# Mutating a nanobody against a Citrus ubiquitin-like protein

The target was a ubiquitin-like domain-containing protein from Citrus.

Target sequence: MLKPSSSKNNKKPQHLINLIIKSQDGDKRFFQFNHDVEIKRLLIKYCETKSQPFKSTPFLINGNRFDYSKTADQLGLKDGDEIDAMYHAFGGGHDHRA

Starting nanobody, numbered sequentially rather than by an antibody scheme: EVQLQASGGGLVQPGGSLRLSCAASGITVSKYIMSWYRQAPGKQREVVATIYDDDIFSYQDSVEGRFTISRDMAKNTVYLQMNSLKPEDTAVYFCNARDVVNPTIQYWGQGTQVTVSS

Predicted complex (target, then binder):
């Protein structure tokens, strides 16, 4: 086996792709994510960085809901693709704390 | 007490490489969101790279493809491999650890100077 070791080139490892998660207020978070693992792991981590509950945050790709248990590959996500986070902040909900 | 000891800075020519190290004590790096920040003279401190876990990373646009954040859990150390360095990368670099559950709990290391000059 030959792993991409201590290479000095600027390429990211082949198993990572760039994904952007964009919230309704225009905030964008840029991630490199393993395309072979469930997208849910990224979505949960995104919510943690925003101090937002995962269960209350719908995510969309090109306006469409999708199965969070699928990998980025299974969803057809490509390098540079965007995912929309549709969290309703305190002003839109009664029980949420942001 | 929590300490983050950043090292590995120096003077390097454009196009060169450096590897920064952040040795942690008082915390386990795998339990924290670990980041490198930098601050150039007259500018605000800005995040450069973050490792959330071994499958999830983030990078500032200007360093994407050139810098790689990694960690060695046996050494409790976070690294920043910086390749293709440019004069605009000149800054003091800081290691940061942020608690996953409570992001107001965070620790800063002392900076290490990186200077990219011919």
């Amino acid at each position: 086996m030959l792993k991409p070791s201590s290479s000095k080139n600027n390429k990211k490892p082949q198993h990572l792709i760039n994904l952007i998660i964009k919230s309704q207020d225009g905030d964008k978070r840029f991630f490199q994510f393993n395309h072979d693992v469930e997208i849910k792991r990224l979505l949960i981590k995104y919510c943690e960085t925003k101090s937002q509950p995962f269960k209350s945050t719908p995510f969309l790709i090109n306006g469409n809901r999708f199965d969070y248990s699928k990998t980025a590959d299974q969803l057809g996500l490509k390098d540079g693709d965007e995912i929309d986070a549709m969290y309703h902040a305190f002003g839109g909900g009664h029980d949420h704390r942001a | 007490e929590v300490q983050l000891q950043a090292s590995g800075g120096g003077l390097v020519q454009p196009g060169g490489s450096l590897r920064l190290s952040c040795a942690a004590s008082g915390i386990t790096v795998s339990k924290y969101i670990m980041s490198w920040y930098r601050q150039a003279p007259g500018k605000q401190r800005e995040v450069v790279a973050t490792i959330y876990d071994d499958d999830i990373f983030s990078y500032q646009d200007s360093v994407e493809g050139r810098f790689t954040i990694s960690r060695d859990m046996a050494k409790n150390t976070v690294y920043l491999q910086m390749n293709s360095l440019k004069p605009e990368d000149t800054a003091v670099y800081f290691c940061n650890a942020r608690d996953v559950v409570n992001p107001t709990i965070q620790y800063w290391g002392q900076g290490t100077q990186v200077t990219v000059s011919s």

Every structure and binding outcome here was predicted by computation, not measured.

## Tyrosine 52 to asparagine and tyrosine 59 to isoleucine

For predicted binding, mutating the binder's tyrosine 52 to asparagine and tyrosine 59 to isoleucine was highly detrimental. Both positions lay in CDR2, the second complementarity-determining region. Tyr52 had rested against the target's Phe31, Lys45 and Thr49, and Tyr59 against its Gln32. With both rings gone, the mutant had no reliable placement, though neither mutation could be blamed individually. The starting design remained the parent sequence.

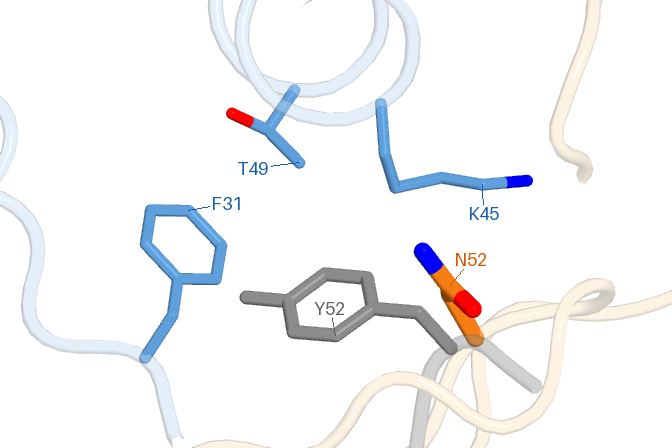
Tyrosine 52 to asparagine, overlaid on the parent pose, with the old side chain gray, the new one orange and target Phe31, Lys45 and Thr49 blue. Only one of the repeated predictions is pictured each time, with dashes for its possible hydrogen bonds; the text follows the consensus of the predictions, so the two can differ.

## Aspartate 55 to isoleucine

Aspartate 55 to isoleucine in the binder was expected to lower affinity sharply. Asp55 had formed a salt bridge with the target's Arg41, hydrogen-bonded to its Asn34 and touched its Val37. Isoleucine offers neither charge nor side-chain hydrogen bonds, which may explain why no convincing complex emerged.

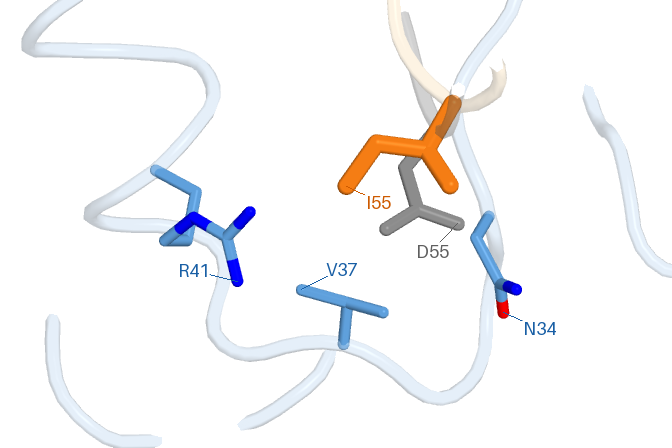
Aspartate 55 to isoleucine, beside target Asn34, Val37 and Arg41.

## Tyrosine 52 and aspartate 55 to tryptophan

Two CDR2 mutations, tyrosine 52 to tryptophan and aspartate 55 to tryptophan, greatly weakened predicted binding. The mutant could not be placed with confidence. It lacked one of the acids facing the target's Arg41, and two bulky rings may also have been hard to fit beside the helix carrying that arginine.

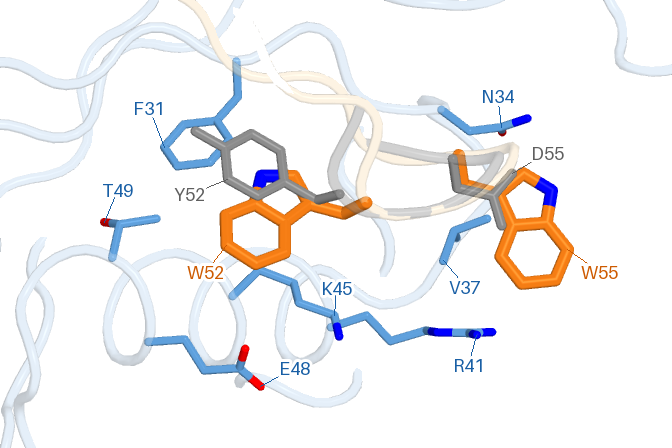
Tyrosine 52 and aspartate 55 to tryptophan, among target residues including Phe31, Asn34, Arg41 and Lys45.

## Isoleucine 56 to proline

As far as modelled binding went, the binder's isoleucine 56 to proline was very damaging. Ile56 had nestled among the target's Phe31, Phe33, Leu42 and Lys45, a largely hydrophobic patch between strand and helix. Proline probably filled it poorly and strained the neighbouring backbone, although there was no trustworthy pose to inspect.

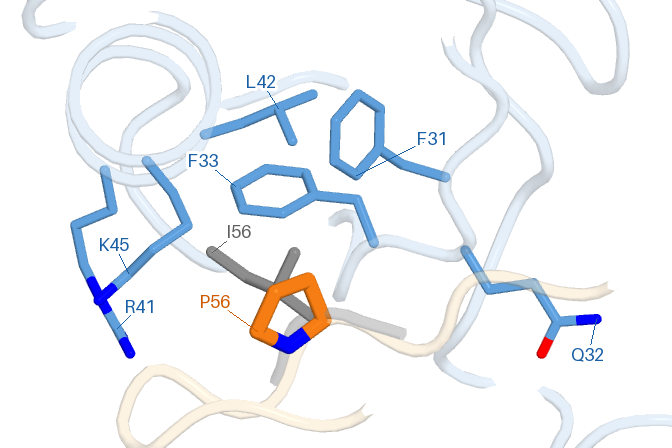
Isoleucine 56 to proline, overlaid on the parent pose near target Phe31, Phe33, Leu42 and Lys45.

## Aspartate 53 to valine and tyrosine 59 to glycine

Changing the binder's aspartate 53 to valine and tyrosine 59 to glycine was expected to reduce affinity substantially. Asp53 had made its own salt bridge to the target's Arg41, while Tyr59 had leaned on the target's Gln32. Losing either the charge or the ring could account for the lack of a dependable binding mode.

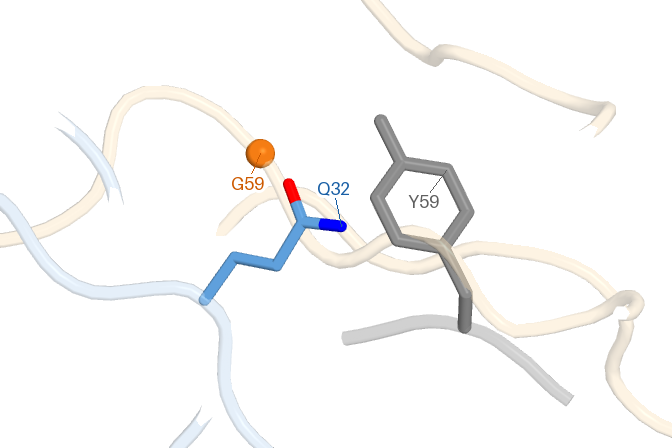
Tyrosine 59 to glycine, overlaid on the parent pose beside target Gln32.

## Tyrosine 52 to leucine and aspartate 53 to asparagine

A pair of adjacent binder mutations, tyrosine 52 to leucine and aspartate 53 to asparagine, severely weakened computed binding and left the pose uncertain. Leucine is hydrophobic but lacks tyrosine's reach, and asparagine has aspartate's shape but cannot form a salt bridge with the target's Arg41. Either difference may have mattered.

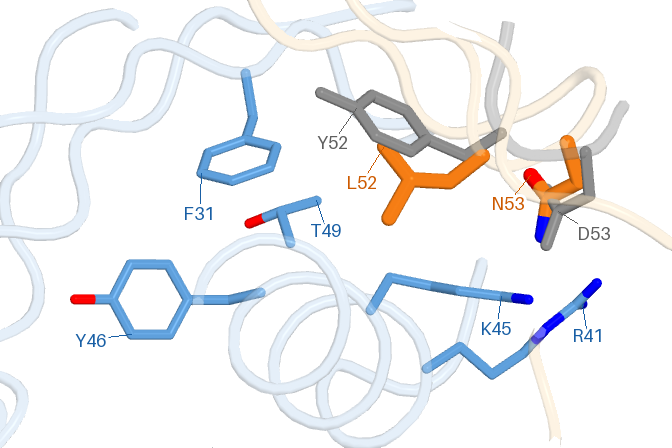
Tyrosine 52 to leucine and aspartate 53 to asparagine, near target Phe31, Arg41, Lys45 and Thr49.

## Serine 58 to alanine

For predicted binding, serine 58 to alanine in the binder's CDR2 was beneficial. Serine had only grazed the target's Phe30 and Phe31, whereas alanine settled against Phe31. Dropping the polar hydroxyl probably suited this aromatic surface.

The pose shifted too. The binder's Tyr59 gained a backbone hydrogen bond with the target's Phe30, and framework residues Asp61 and Glu64 came to rest against that same phenylalanine. In exchange, the binder's Tyr52 lost touch with the target's Phe31 and Thr49. This mutant became the parent sequence.

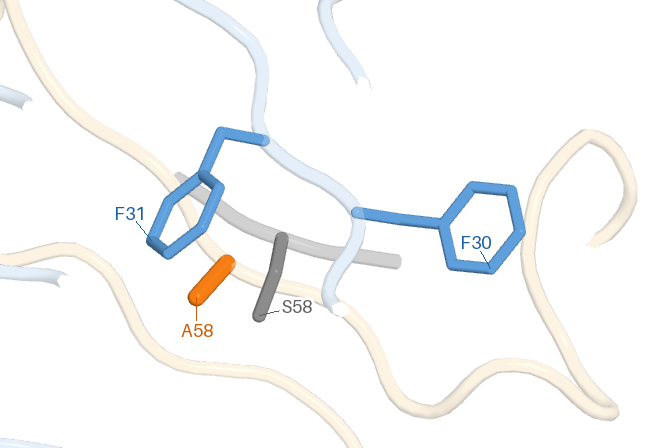
Serine 58 to alanine, beside target Phe30 and Phe31.

## Isoleucine 56 to arginine

Isoleucine 56 to arginine in the binder was expected to cut affinity steeply. In the new parent sequence, Ile56 touched the target's Phe33, Arg41, Leu42 and Lys45. Arginine gave no credible complex, plausibly because it brought a long, positive side chain to a greasy site already flanked by positive charges.

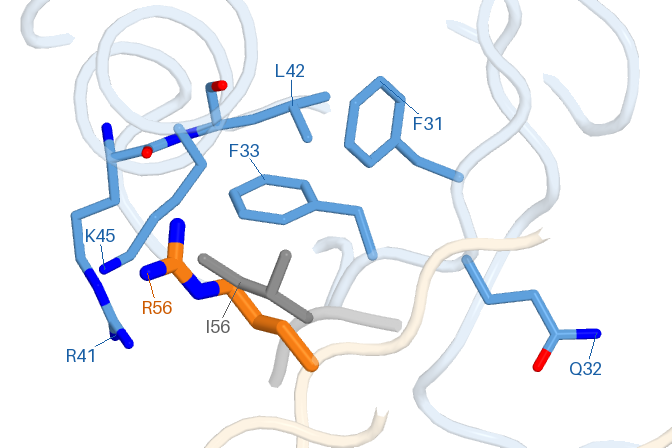
Isoleucine 56 to arginine, overlaid on the parent pose near target Phe33, Arg41, Leu42 and Lys45.

## Isoleucine 56 to valine and tyrosine 59 to leucine

In terms of modelled binding, the binder's isoleucine 56 to valine with tyrosine 59 to leucine was strongly detrimental. Both replacements were hydrophobic, yet no firm pose resulted. Valine may have underfilled the site by the target's Phe33 and Leu42, or leucine may have been a poor substitute for the ring against its Gln32.

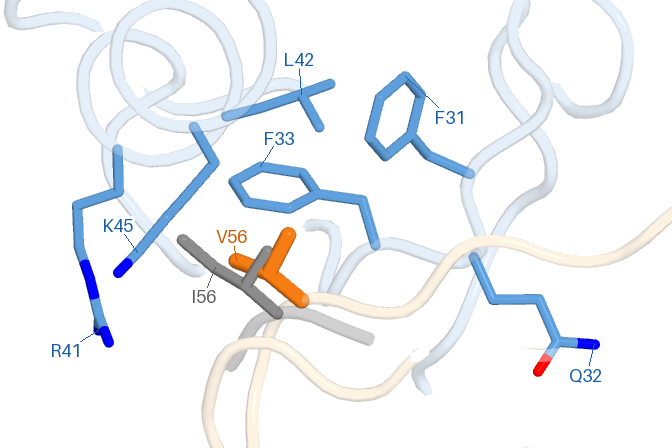
Isoleucine 56 to valine, near target Phe33, Arg41, Leu42 and Lys45.

## Isoleucine 56 to lysine and phenylalanine 57 to tyrosine

Neighbouring CDR2 mutations, isoleucine 56 to lysine and phenylalanine 57 to tyrosine, made predicted binding far weaker, with no reliable placement. Phe57 had lain against the target's Leu16 and Gln32 and shared a backbone hydrogen bond with the latter. Lysine was the likelier culprit, given how arginine had fared, but this mutant did not separate the two.

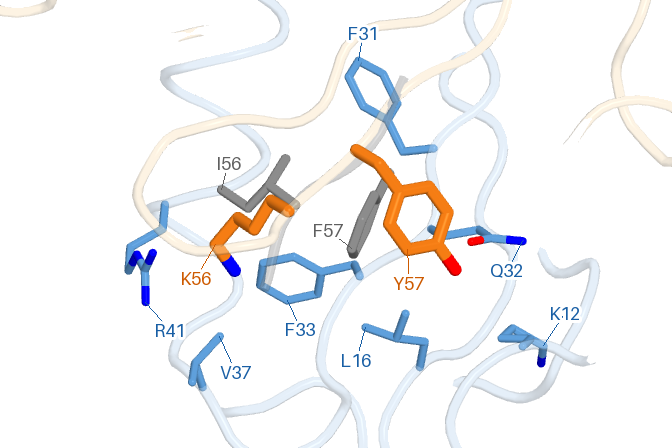
Isoleucine 56 to lysine and phenylalanine 57 to tyrosine, overlaid on the parent pose near target Leu16, Gln32, Phe33 and Arg41.

## Isoleucine 56 to asparagine

Isoleucine 56 to asparagine in the binder was expected to lower affinity greatly, and its contacts could not be established. Asparagine is uncharged and roughly isoleucine's length, so the result suggested that the target's Phe33 and Leu42 needed a well-fitting hydrophobic partner, beyond the mere absence of positive charge.

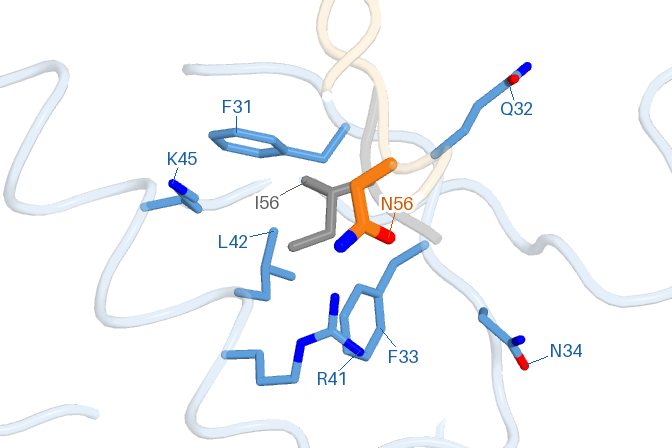
Isoleucine 56 to asparagine, overlaid on the parent pose near target Phe33, Arg41, Leu42 and Lys45.

## Aspartate 54 to lysine

As far as computed binding went, aspartate 54 to lysine in the binder's CDR2 was favourable. Both side chains merely brushed the target's Leu16. The pose shifted and the binder's Phe57 stopped resting against the target's Gln32, so the contacts did not explain the gain. Lys54 joined Ala58 in the parent sequence.

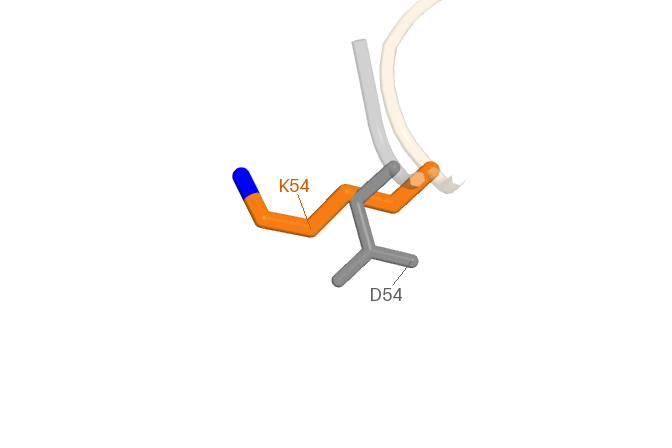
Aspartate 54 to lysine, with no target residue near enough to be drawn.

## Tyrosine 59 to aspartate

Tyrosine 59 to aspartate in the binder was expected to cost a great deal of affinity. Tyr59 had hydrogen-bonded to the backbone of the target's Phe30 while lying against its Gln32. The mutant adopted a different pose, in which Asp59 paired with the Gln32 backbone instead. The tyrosine may have helped to hold the two chains in register.

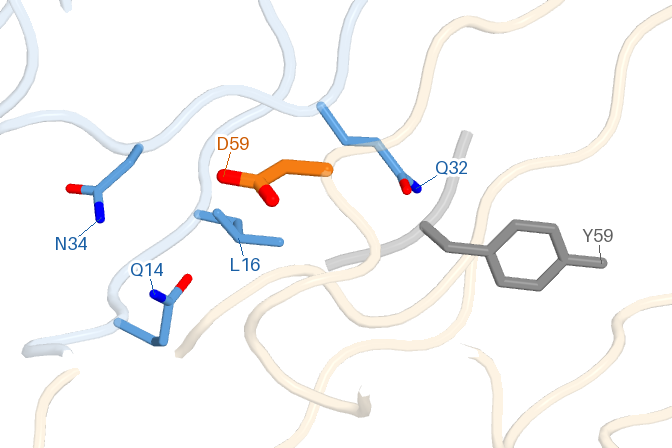
Tyrosine 59 to aspartate, with the parent overlaid on the mutant pose near target Gln14, Leu16, Gln32 and Asn34.

## Aspartate 55 to serine

A switch to a smaller polar residue, aspartate 55 to serine in the binder, drastically weakened predicted binding. Serine kept the backbone hydrogen bond with the target's Asn34, but lost the additional hydrogen bond and close packing there, along with the salt bridge to its Arg41. The binder's Phe57 regained its packing against the target's Gln32, which did not compensate. Together with the isoleucine mutant at position 55, this pointed to the carboxylate as the important feature.

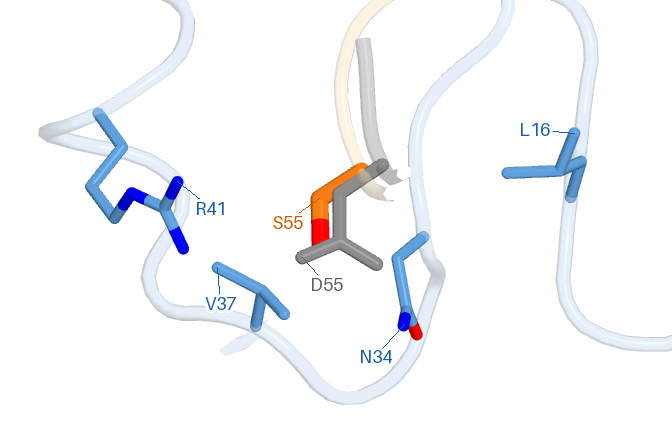
Aspartate 55 to serine, near target Leu16, Asn34, Val37 and Arg41.

## Lysine 31 to glutamate and phenylalanine 57 to tyrosine

For modelled binding, the binder's lysine 31 to glutamate with phenylalanine 57 to tyrosine was beneficial. In a shifted pose, Tyr57 kept the contact with the target's Leu16 and the backbone bond to its Gln32, and also reached its Pro13. Binder position 31, in CDR1, made no consistent contact before or after.

The added contact may have helped, but so might a longer-range effect of reversing the charge, and neither mutation was tested alone. Both were carried into the parent sequence.

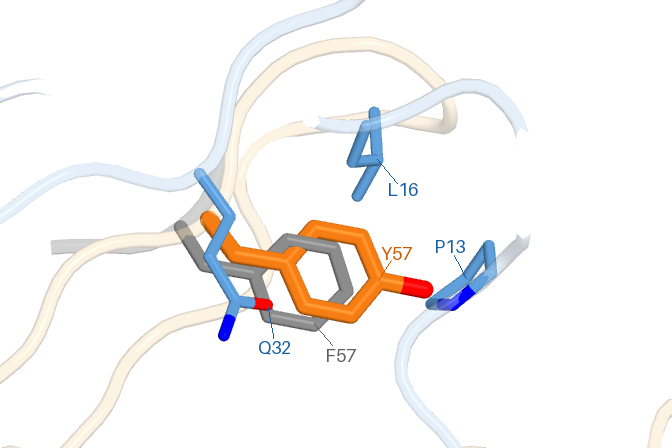
Phenylalanine 57 to tyrosine, beside target Pro13, Leu16 and Gln32.

## Tyrosine 59 to tryptophan

Tyrosine 59 to tryptophan in the binder was expected to lower affinity sharply. Tryptophan preserved the backbone bond to the target's Phe30 and spread across its Phe30 and Phe31 as well as Gln32. However, the binder's Tyr57 lost the target's Pro13. The larger ring may have gained local contact at the expense of the overall fit.

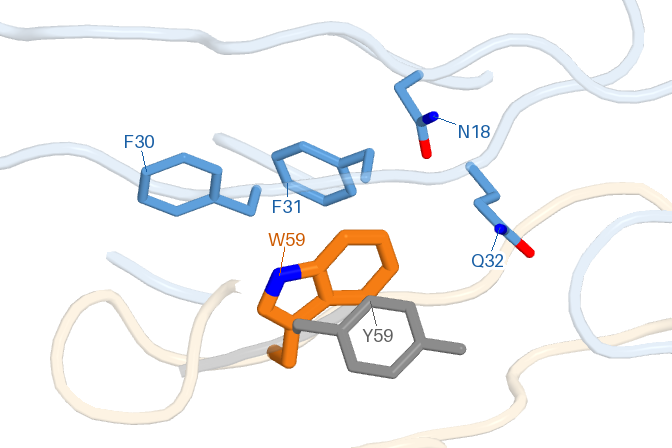
Tyrosine 59 to tryptophan, near target Asn18, Phe30, Phe31 and Gln32.

## Isoleucine 56 to asparagine in the updated parent sequence

A repeated CDR2 mutation, isoleucine 56 to asparagine, again left predicted binding far weaker and the pose unresolved. Ile56 had still been seated against the target's Phe33, Leu42 and Lys45, and the intervening mutations had apparently not made that hydrophobic contact dispensable.

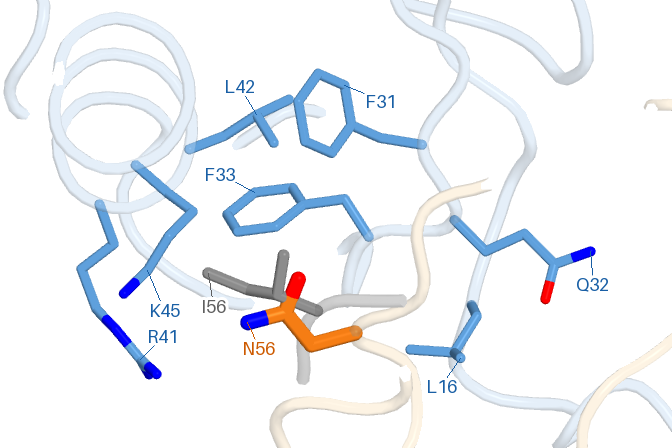
Isoleucine 56 to asparagine, overlaid on the parent pose near target Phe33, Leu42 and Lys45.

## The resulting design

The best design carried lysine 31 to glutamate, aspartate 54 to lysine, phenylalanine 57 to tyrosine and serine 58 to alanine. It was predicted to bind far better than the starting nanobody, through a confidently modelled interface. In this complex, the binder's Lys54 also made a backbone hydrogen bond to the target's His15, and framework Thr68 touched the target's Asn10.

Final sequence: EVQLQASGGGLVQPGGSLRLSCAASGITVSEYIMSWYRQAPGKQREVVATIYDKDIYAYQDSVEGRFTISRDMAKNTVYLQMNSLKPEDTAVYFCNARDVVNPTIQYWGQGTQVTVSS

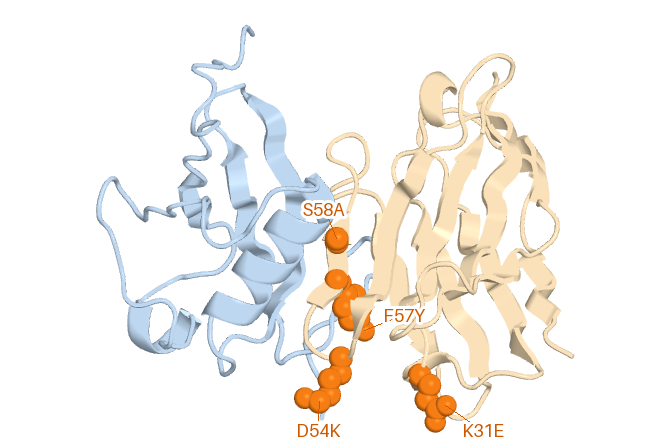
The whole final complex, with the target pale blue, the binder pale orange and the side chains that differ from the start as orange spheres.

## What this target wants from a binder

The predictions favoured a CDR2 running along the target's strand, with backbone hydrogen bonds from binder positions 55, 57 and 59 to the target's Asn34, Gln32 and Phe30, respectively. At its centre they preferred isoleucine at 56, against the target's Phe33 and Leu42, and aspartate at 55, engaging its Asn34 and Arg41.

Around that core, they favoured a small nonpolar alanine at 58 against the target's Phe31, and tyrosine at 59 against its Gln32. Lysine outperformed aspartate at 54 for unclear reasons, while the binder's Tyr57 and Glu31 were supported only as a pair. Its Tyr52 and Asp53, facing the target's Lys45 and Arg41, looked worth keeping, though they were only changed in double mutants.

The predictions argued against proline, polar or positive residues at binder position 56, removing the acid at 55, and aspartate or tryptophan at 59. A close match of shape and charge appeared to matter more than simply touching more of the target.